Q: How does a small protein grip a site where positively charged side chains sit among aromatic rings, histidines and exposed loop backbone? That is the problem posed by RNA 2',3'-cyclic phosphodiesterase from Ferrimonas.

The target sequence, possibly one domain of the enzyme, is: MAQRLFFAIPVSVPKQMALIKHQAHLGNLGHVVPATNFHLTLAFLGNVTQSQQQALIERWRDLTVPNLHLTLNRYLHFPKAGVVCLASDQVPIALMRLAQSLRRDAARHGLHSHKAAFRPHVTLYRGVDSVVELPQPEPVTLEINEVQLMASQREMGKLTYSPLVRWRSETTN

The starting minibinder, 83 residues long, is: DRELRRRIRRALRRVFEEAGYENIAENPELYRRVGEALRAEGVRRPTLDEVSDVYEEVFGVSGPDEEEAVRILLKKALEVLAQ

The predicted pose of the binder on its target:
């Protein structure tokens, strides 16, 4: 059976609480993203069969995760997708390289091929029609020390994301 | 199926490459056009995955939240196709 997979940085519970405040700050724009669904996508893989998944987990067995911080300090509206997110205007090069490496590996294995540049963000609202003017957010700093391979699942119409594999950075600073 | 994917691809390109649609979530005319384009290409009873996979191949998505927005639109287009 195939699953819809993606690589992501998880959002810790304290940062989930901070993002809920950002949802309140923005007001009712559309459909609120549940706090347990907050994440920062590195690479989308699309529909992946069980056999492809097993091969790819072996390919990424030794994935190196950098230990870094990302400060999310601006709201962005992606009008085509109808989402409002919290994003960064200063992205560490190590994070860019990580996402680019995962995206290149995915394409090399015949999986999803990304058409747009990597723009790290955490989605706060979906189904957003229009936005008049977005306020200035209080910055949120994410500690990046773990990458997850996540599966998208829909149960009774509810979208959830479940981790399948985790990679952690080394504990040295 | 290669032929099914090719027909879906032609339908999606006709709608999304020609149209300057700026907001997928709030455009009922867009999903109607997609359903009609699929019908015009002879596509019958495709699954949501079959159509969304082709969309993702041609246009790409940045992550699961954009994918969800696209899949909501395509599901409505399939309802139009079924009429």
């Amino acid at each position: 059976m195939a699953q819809r997979l993606f690589f992501a940085i998880p959002v810790s519970v304290p940062k989930q609480m901070a993002l809920i405040k950002h949802q309140a700050h923005l007001g009712n724009l559309g459909h609120v993203v549940p706090a347990t669904n907050f994440h920062l996508t590195l690479a989308f893989l699309g529909n992946v069969t069980q056999s492809q998944q097993q091969a790819l987990i072996e390919r990424w067995r030794d994935l190196t995760v950098p230990n870094l911080h990302l400060t999310l300090n601006r709201y962005l509206h992606f009008p085509k997708a109808g989402v409002v997110c919290l994003a960064s205007d200063q992205v560490p090069i190590a994070l860019m390289r990580l996402a680019q490496s995962l995206r290149r590996d995915a394409a090399r294995h015949g999986l999803h091929s990304h058409k747009a540049a990597f723009r790290p963000h955490v989605t706060l609202y979906r189904g957003v029609d229009s936005v008049v003017e977005l306020p200035q957010p209080e910055p949120v700093t994410l500690e990046i020390n773990e990458v997850q391979l996540m599966a998208s699942q829909r149960e009774m119409g509810k979208l959830t994301y479940s981790p399948l594999v985790r990679w952690r950075s080394e504990t040295t600073n | 199926d290669r032929e099914l994917r090719r027909r879906i691809r032609r339908a999606l390109r006709r709608v999304f490459e020609e149209a300057g649609y700026e907001n997928i979530a709030e455009n009922p005319e867009l999903y109607r056009r997609v359903g009609e384009a699929l019908r015009a290409e002879g596509v019958r009873r495709p699954t949501l995955d079959e159509v969304s996979d082709v969309y993702e191949e041609v246009f790409g998505v940045s992550g699961p939240d954009e994918e969800e927005a696209v899949r909501i639109l395509l599901k409505k287009a399939l309802e139009v196709l079924a009429q």

A: It has to match charge and shape together, while giving buried polar groups hydrogen-bond partners. All structures and outcomes here are computed predictions, not measurements of binding. Each mutant is compared with the reference, meaning the best design so far.

Q: What does G to W at position 63 of the binder do?

A: It scores below the reference and is set aside. This loop glycine only grazes target T41 and F44, and with tryptophan the model cannot place the binder reliably. The loop may need glycine's small size or flexibility.

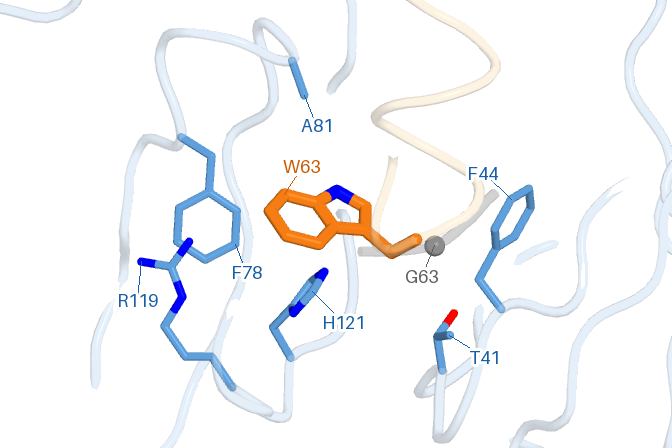
G to W at position 63, with the old residue gray, the new orange, and target residues including T41 and F44 blue. Dashes in these pictures mark polar contacts in a single prediction; the description keeps to bonds found in a majority of the models.

Q: And D to E at position 65?

A: This mutant is expected to be a much stronger binder and becomes the reference. In helix 4, D65 hydrogen-bonds to target T123 and forms a salt bridge with R126. E65 rests against both and hydrogen-bonds to target Y161, while binder D53 loses its bond to target N47. The extra methylene probably lets the same charge reach a better position.

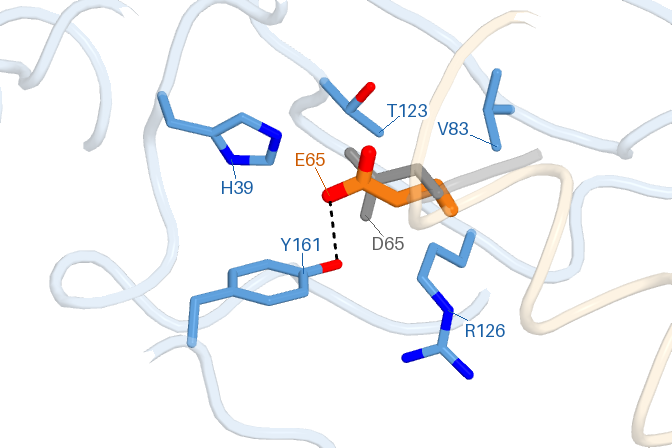
D to E at position 65, with target T123, R126 and Y161.

Q: What about E to D at position 67?

A: It scores about level with the reference, so E67 stays. Either acid at this helix 4 position lies against target R4 and F44 and pairs with the charge of R4. New contacts elsewhere bring no clear benefit.

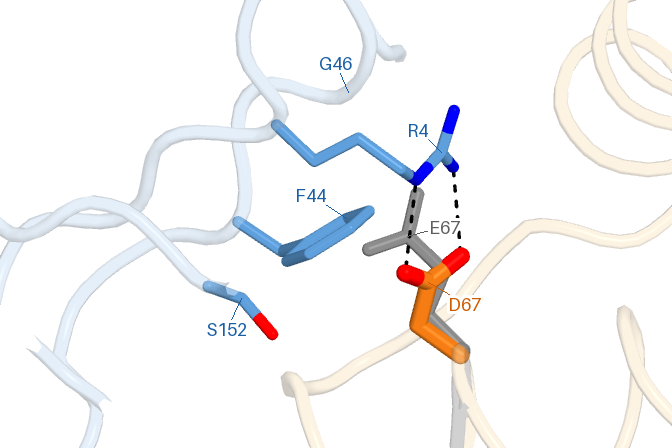
E to D at position 67, with target R4 and F44.

Q: How does E to W at position 65 fare?

A: It underperforms badly in silico. Glutamate fits among target T123, R126 and Y161, whereas tryptophan leaves no dependable model of the complex. A bulky neutral ring probably suits this polar spot poorly.

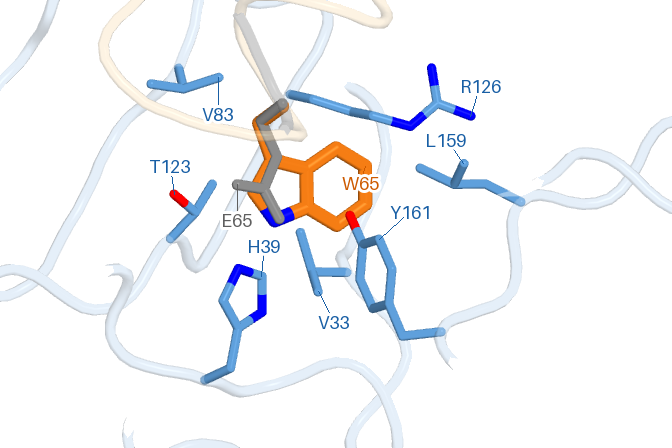
E to W at position 65, with target T123, R126 and Y161.

Q: What happens with Y to R at position 55?

A: It is predicted to weaken binding greatly. Y55, in helix 3, hydrogen-bonds to target K80, but arginine finds no lasting partner, perhaps because lysine repels it. The salt bridge from binder E67 to target R4 also disappears.

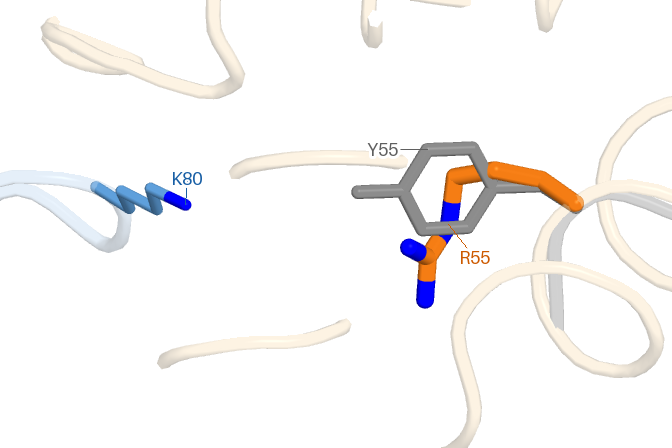
Y to R at position 55, with target K80.

Q: Suppose G to W at position 60 comes with E to L at position 65?

A: The pair scores far below the reference. Loop residue G60 skims target H112, S113 and K115, and E65 bonds to target Y161, but the mutant's placement is uncertain. Leucine's side chain cannot make that hydrogen bond, though either mutation could be responsible.

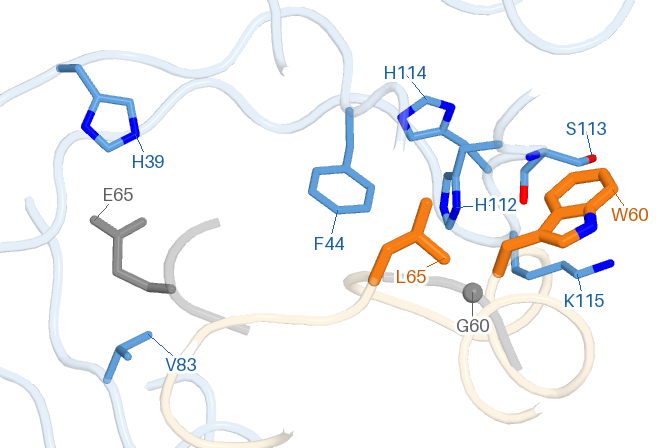
G to W at position 60 and E to L at position 65, laid onto the reference pose, with target H39, F44 and H112.

Q: And P to Q at position 64 with E to W at position 66?

A: By the model, this mutant is far less likely to bind. In helix 4, P64 nestles against target F6, T41 and Y161, and E66 against target A81. No trustworthy arrangement emerges after the mutations. Losing proline's compact fit and adding tryptophan's bulk are both plausible causes.

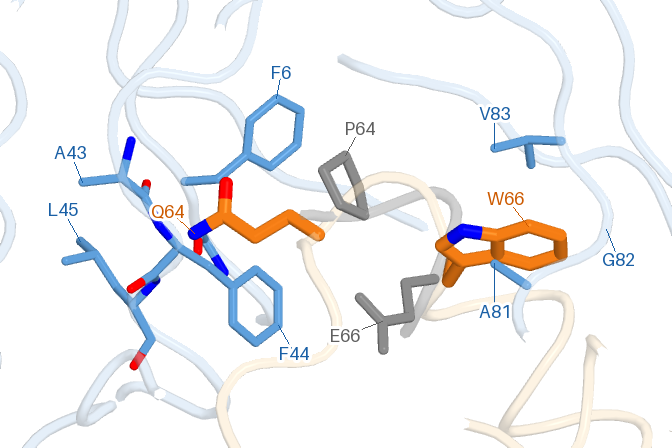
P to Q at position 64 and E to W at position 66, laid onto the reference pose, with target F6, F44 and A81.

Q: What does V to H at position 61 do?

A: It is expected to make a much weaker binder. Both residues touch target F44 and H112 from a binder loop, but histidine loses the backbone hydrogen bond to H112, and binder R71 leaves target R4. Compact, nonpolar valine may seat this loop better.

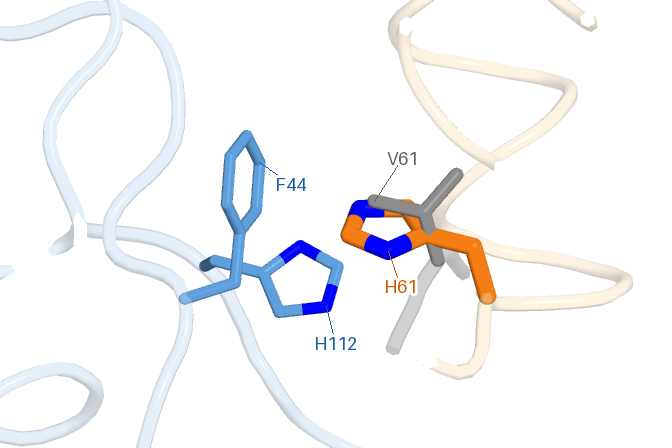
V to H at position 61, with target F44 and H112.

Q: How about P to E at position 28 with E to S at position 67?

A: This mutant outperforms the reference in silico, and both mutations carry forward. Position 28, in helix 2, has no persistent target contact either way. S67 trades the salt bridge with target R4 for a hydrogen bond and still touches target F44. Binder D53 regains its bond to target N47, the backbone of binder E57 bonds to target K115, and binder E68 settles against target R154. Serine may allow closer seating, but neither mutation can be credited alone.

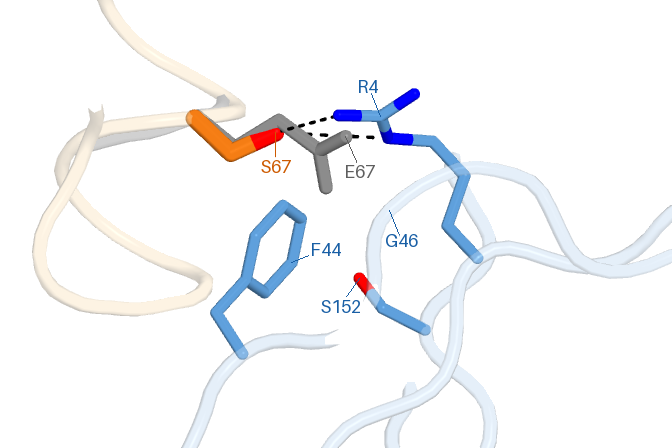
E to S at position 67, with target R4 and F44.

Q: What follows from E to N at position 26?

A: The mutant scores far below the new reference. Loop residue E26 hydrogen-bonds to target H31, despite the nearby negative charge of target D129. Asparagine holds no stable contact, the binder shifts, and its N23 loses backbone hydrogen bonds to target P79 and K80. Glutamate seems to help position this loop.

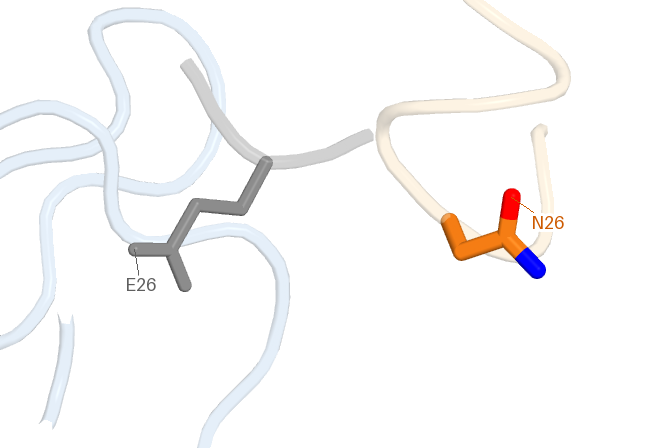
E to N at position 26, with the old binder laid onto the new pose and no target residue near enough to draw.

Q: And D to A at position 53 with F to L at position 59?

A: Predicted binding is essentially unchanged, and neither is kept. Both sit in helix 3. Alanine gives up the hydrogen bond to target N47, suggesting that it is dispensable. Position 59 stays peripheral, brushing target K115 before and both K80 and K115 after.

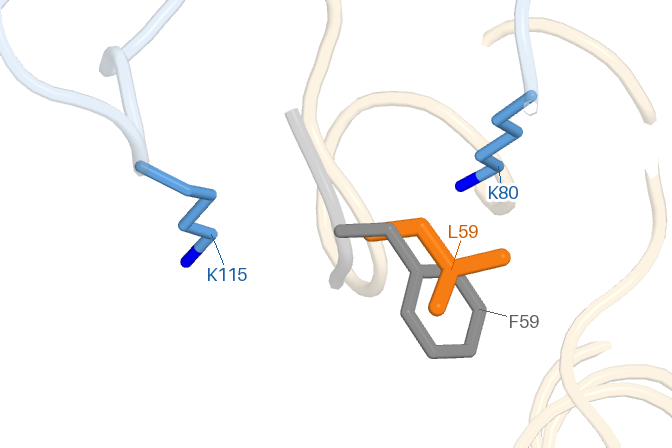
F to L at position 59, with target K80 and K115.

Q: What about E to L at position 26 with D to W at position 49?

A: Together they are predicted to weaken binding sharply. W49, in helix 3, leans on target N47, which aspartate hardly reaches. Leucine, however, loses the bond to target H31, the binder moves, and its N23 backbone bonds vanish again. That resemblance points to position 26 without clearing tryptophan.

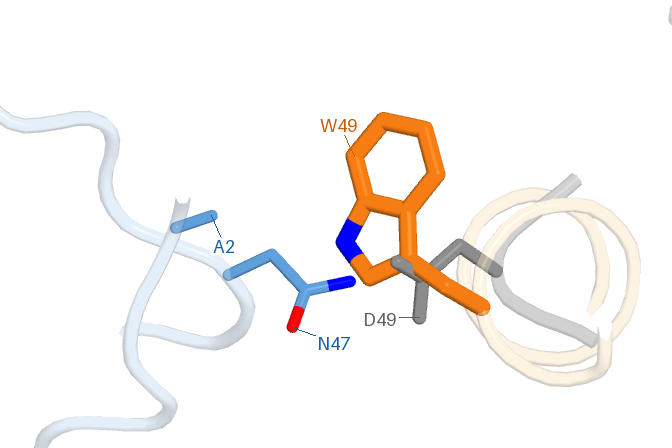
D to W at position 49, with target A2 and N47.

Q: How do E to R at position 57 and I to R at position 72 fare together?

A: They underperform severely in silico. Position 57, in helix 3, loses its backbone bond to target K115. In helix 4, I72 only grazes target R154, while R72 comes near the positive charge of target R126. Binder N23 also loses its backbone bonds. Repulsion from this basic site is plausible, though each mutation's share is unknown.

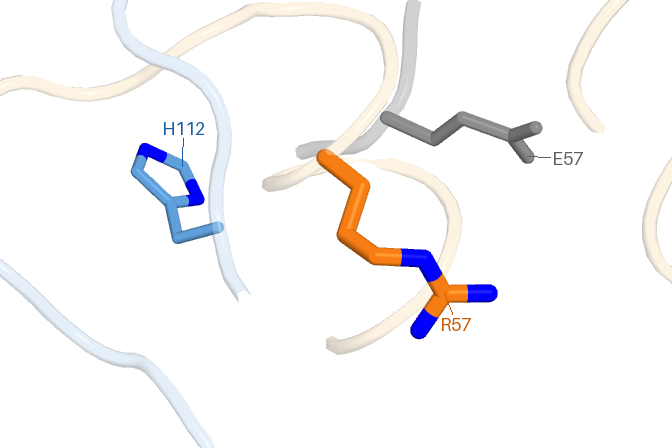
E to R at position 57, with target H112.

Q: And E to R at position 26 with E to D at position 56?

A: The model makes this mutant much less likely to bind. R26 exchanges the bond to target H31 for a salt bridge with target D129 and a bond to the backbone of target G127. D56, in helix 3, retains the salt bridge to target R4 and adds contact with target H112. Yet binder N23 loses its backbone pairing with target P79 and K80, which may outweigh those gains.

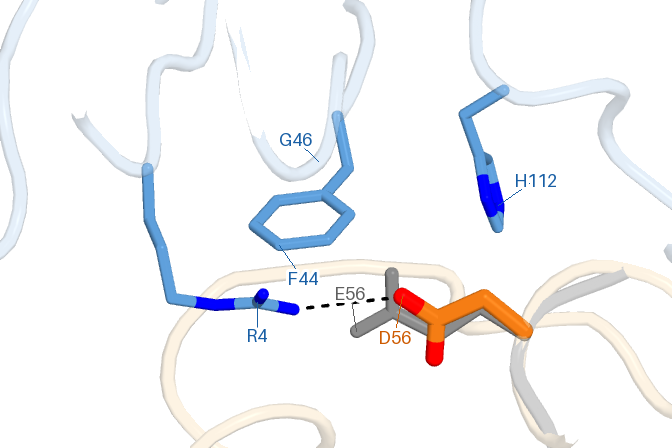
E to D at position 56, with target R4 and H112.

Q: What does D to L at position 49 do?

A: It scores on a par with the reference, which stays. Both side chains scarcely reach target N47, so this charge appears unimportant. Binder E57 loses its backbone bond to target K115 without evident cost.

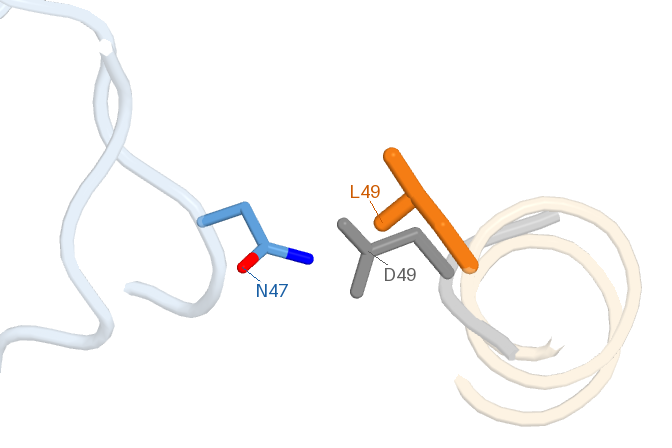
D to L at position 49, with target N47.

Q: What about N to T at position 23 with Y to V at position 55?

A: This mutant is expected to be a weaker binder. Besides its backbone pairing, N23 fits against target G82, G127 and V128 and hydrogen-bonds to target D129. Threonine offers just a bond to the backbone of target P79, and valine loses tyrosine's bond to target K80. Either loss could matter.

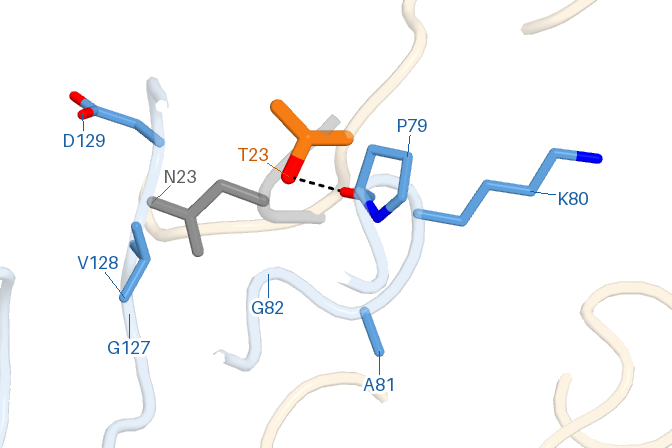
N to T at position 23, with target P79, K80 and D129.

Q: And Y to F at position 21 with E to A at position 68?

A: It performs about the same in silico and is not adopted. Loop position 21 touches the target only lightly with either ring. A68, in helix 4, keeps contact with target L159 but loses the salt bridge to target R154, which therefore seems optional.

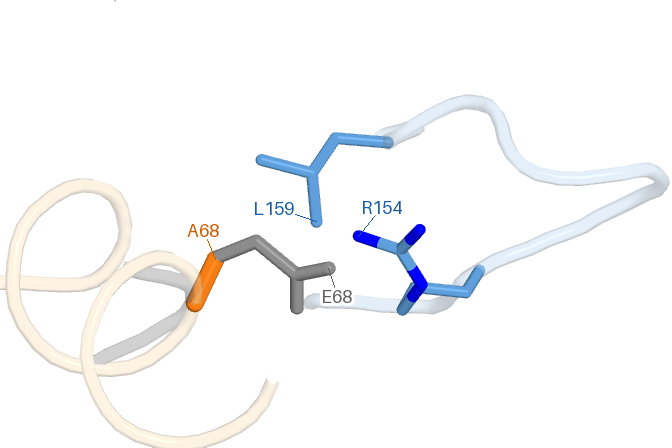
E to A at position 68, with target R154 and L159.

Q: Which design comes out best overall?

A: It combines D to E at position 65, P to E at position 28 and E to S at position 67. It scores far above the start, with a confidently predicted interface.

Its sequence is: DRELRRRIRRALRRVFEEAGYENIAENEELYRRVGEALRAEGVRRPTLDEVSDVYEEVFGVSGPEESEAVRILLKKALEVLAQ

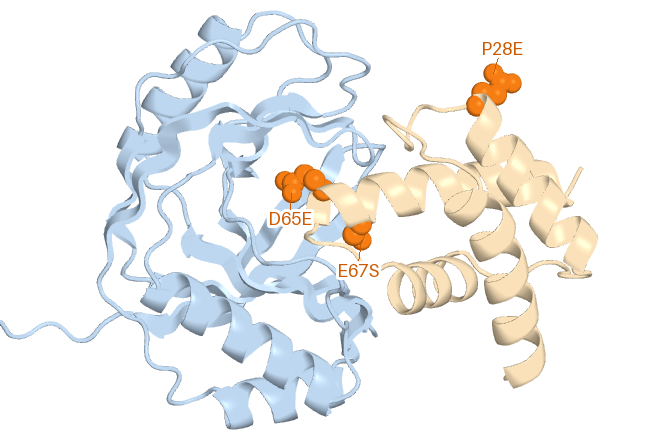
The final complex, with the target pale blue, the binder pale orange and side chains that differ from the start as orange spheres.

Q: So what does this target want from a binder?

A: The predictions favor glutamate at binder position 65, reaching target T123, R126 and Y161, and at position 26, bonding to target H31. They favor tyrosine at 55 beside target K80, and compact V61 and G63 near target F44. Binder P64, S67 and N23 also look suitable, though the evidence comes from paired mutations. The backbone pairing of N23 with target P79 and K80 seems worth preserving, since several low-scoring mutants lose it.

Binder positions 21, 49, 53, 59 and 68 appear more tolerant. The predictions argue against tryptophan at 63 or 65, arginine near the target's positive side chains, and gaining a salt bridge at the expense of backbone hydrogen bonds.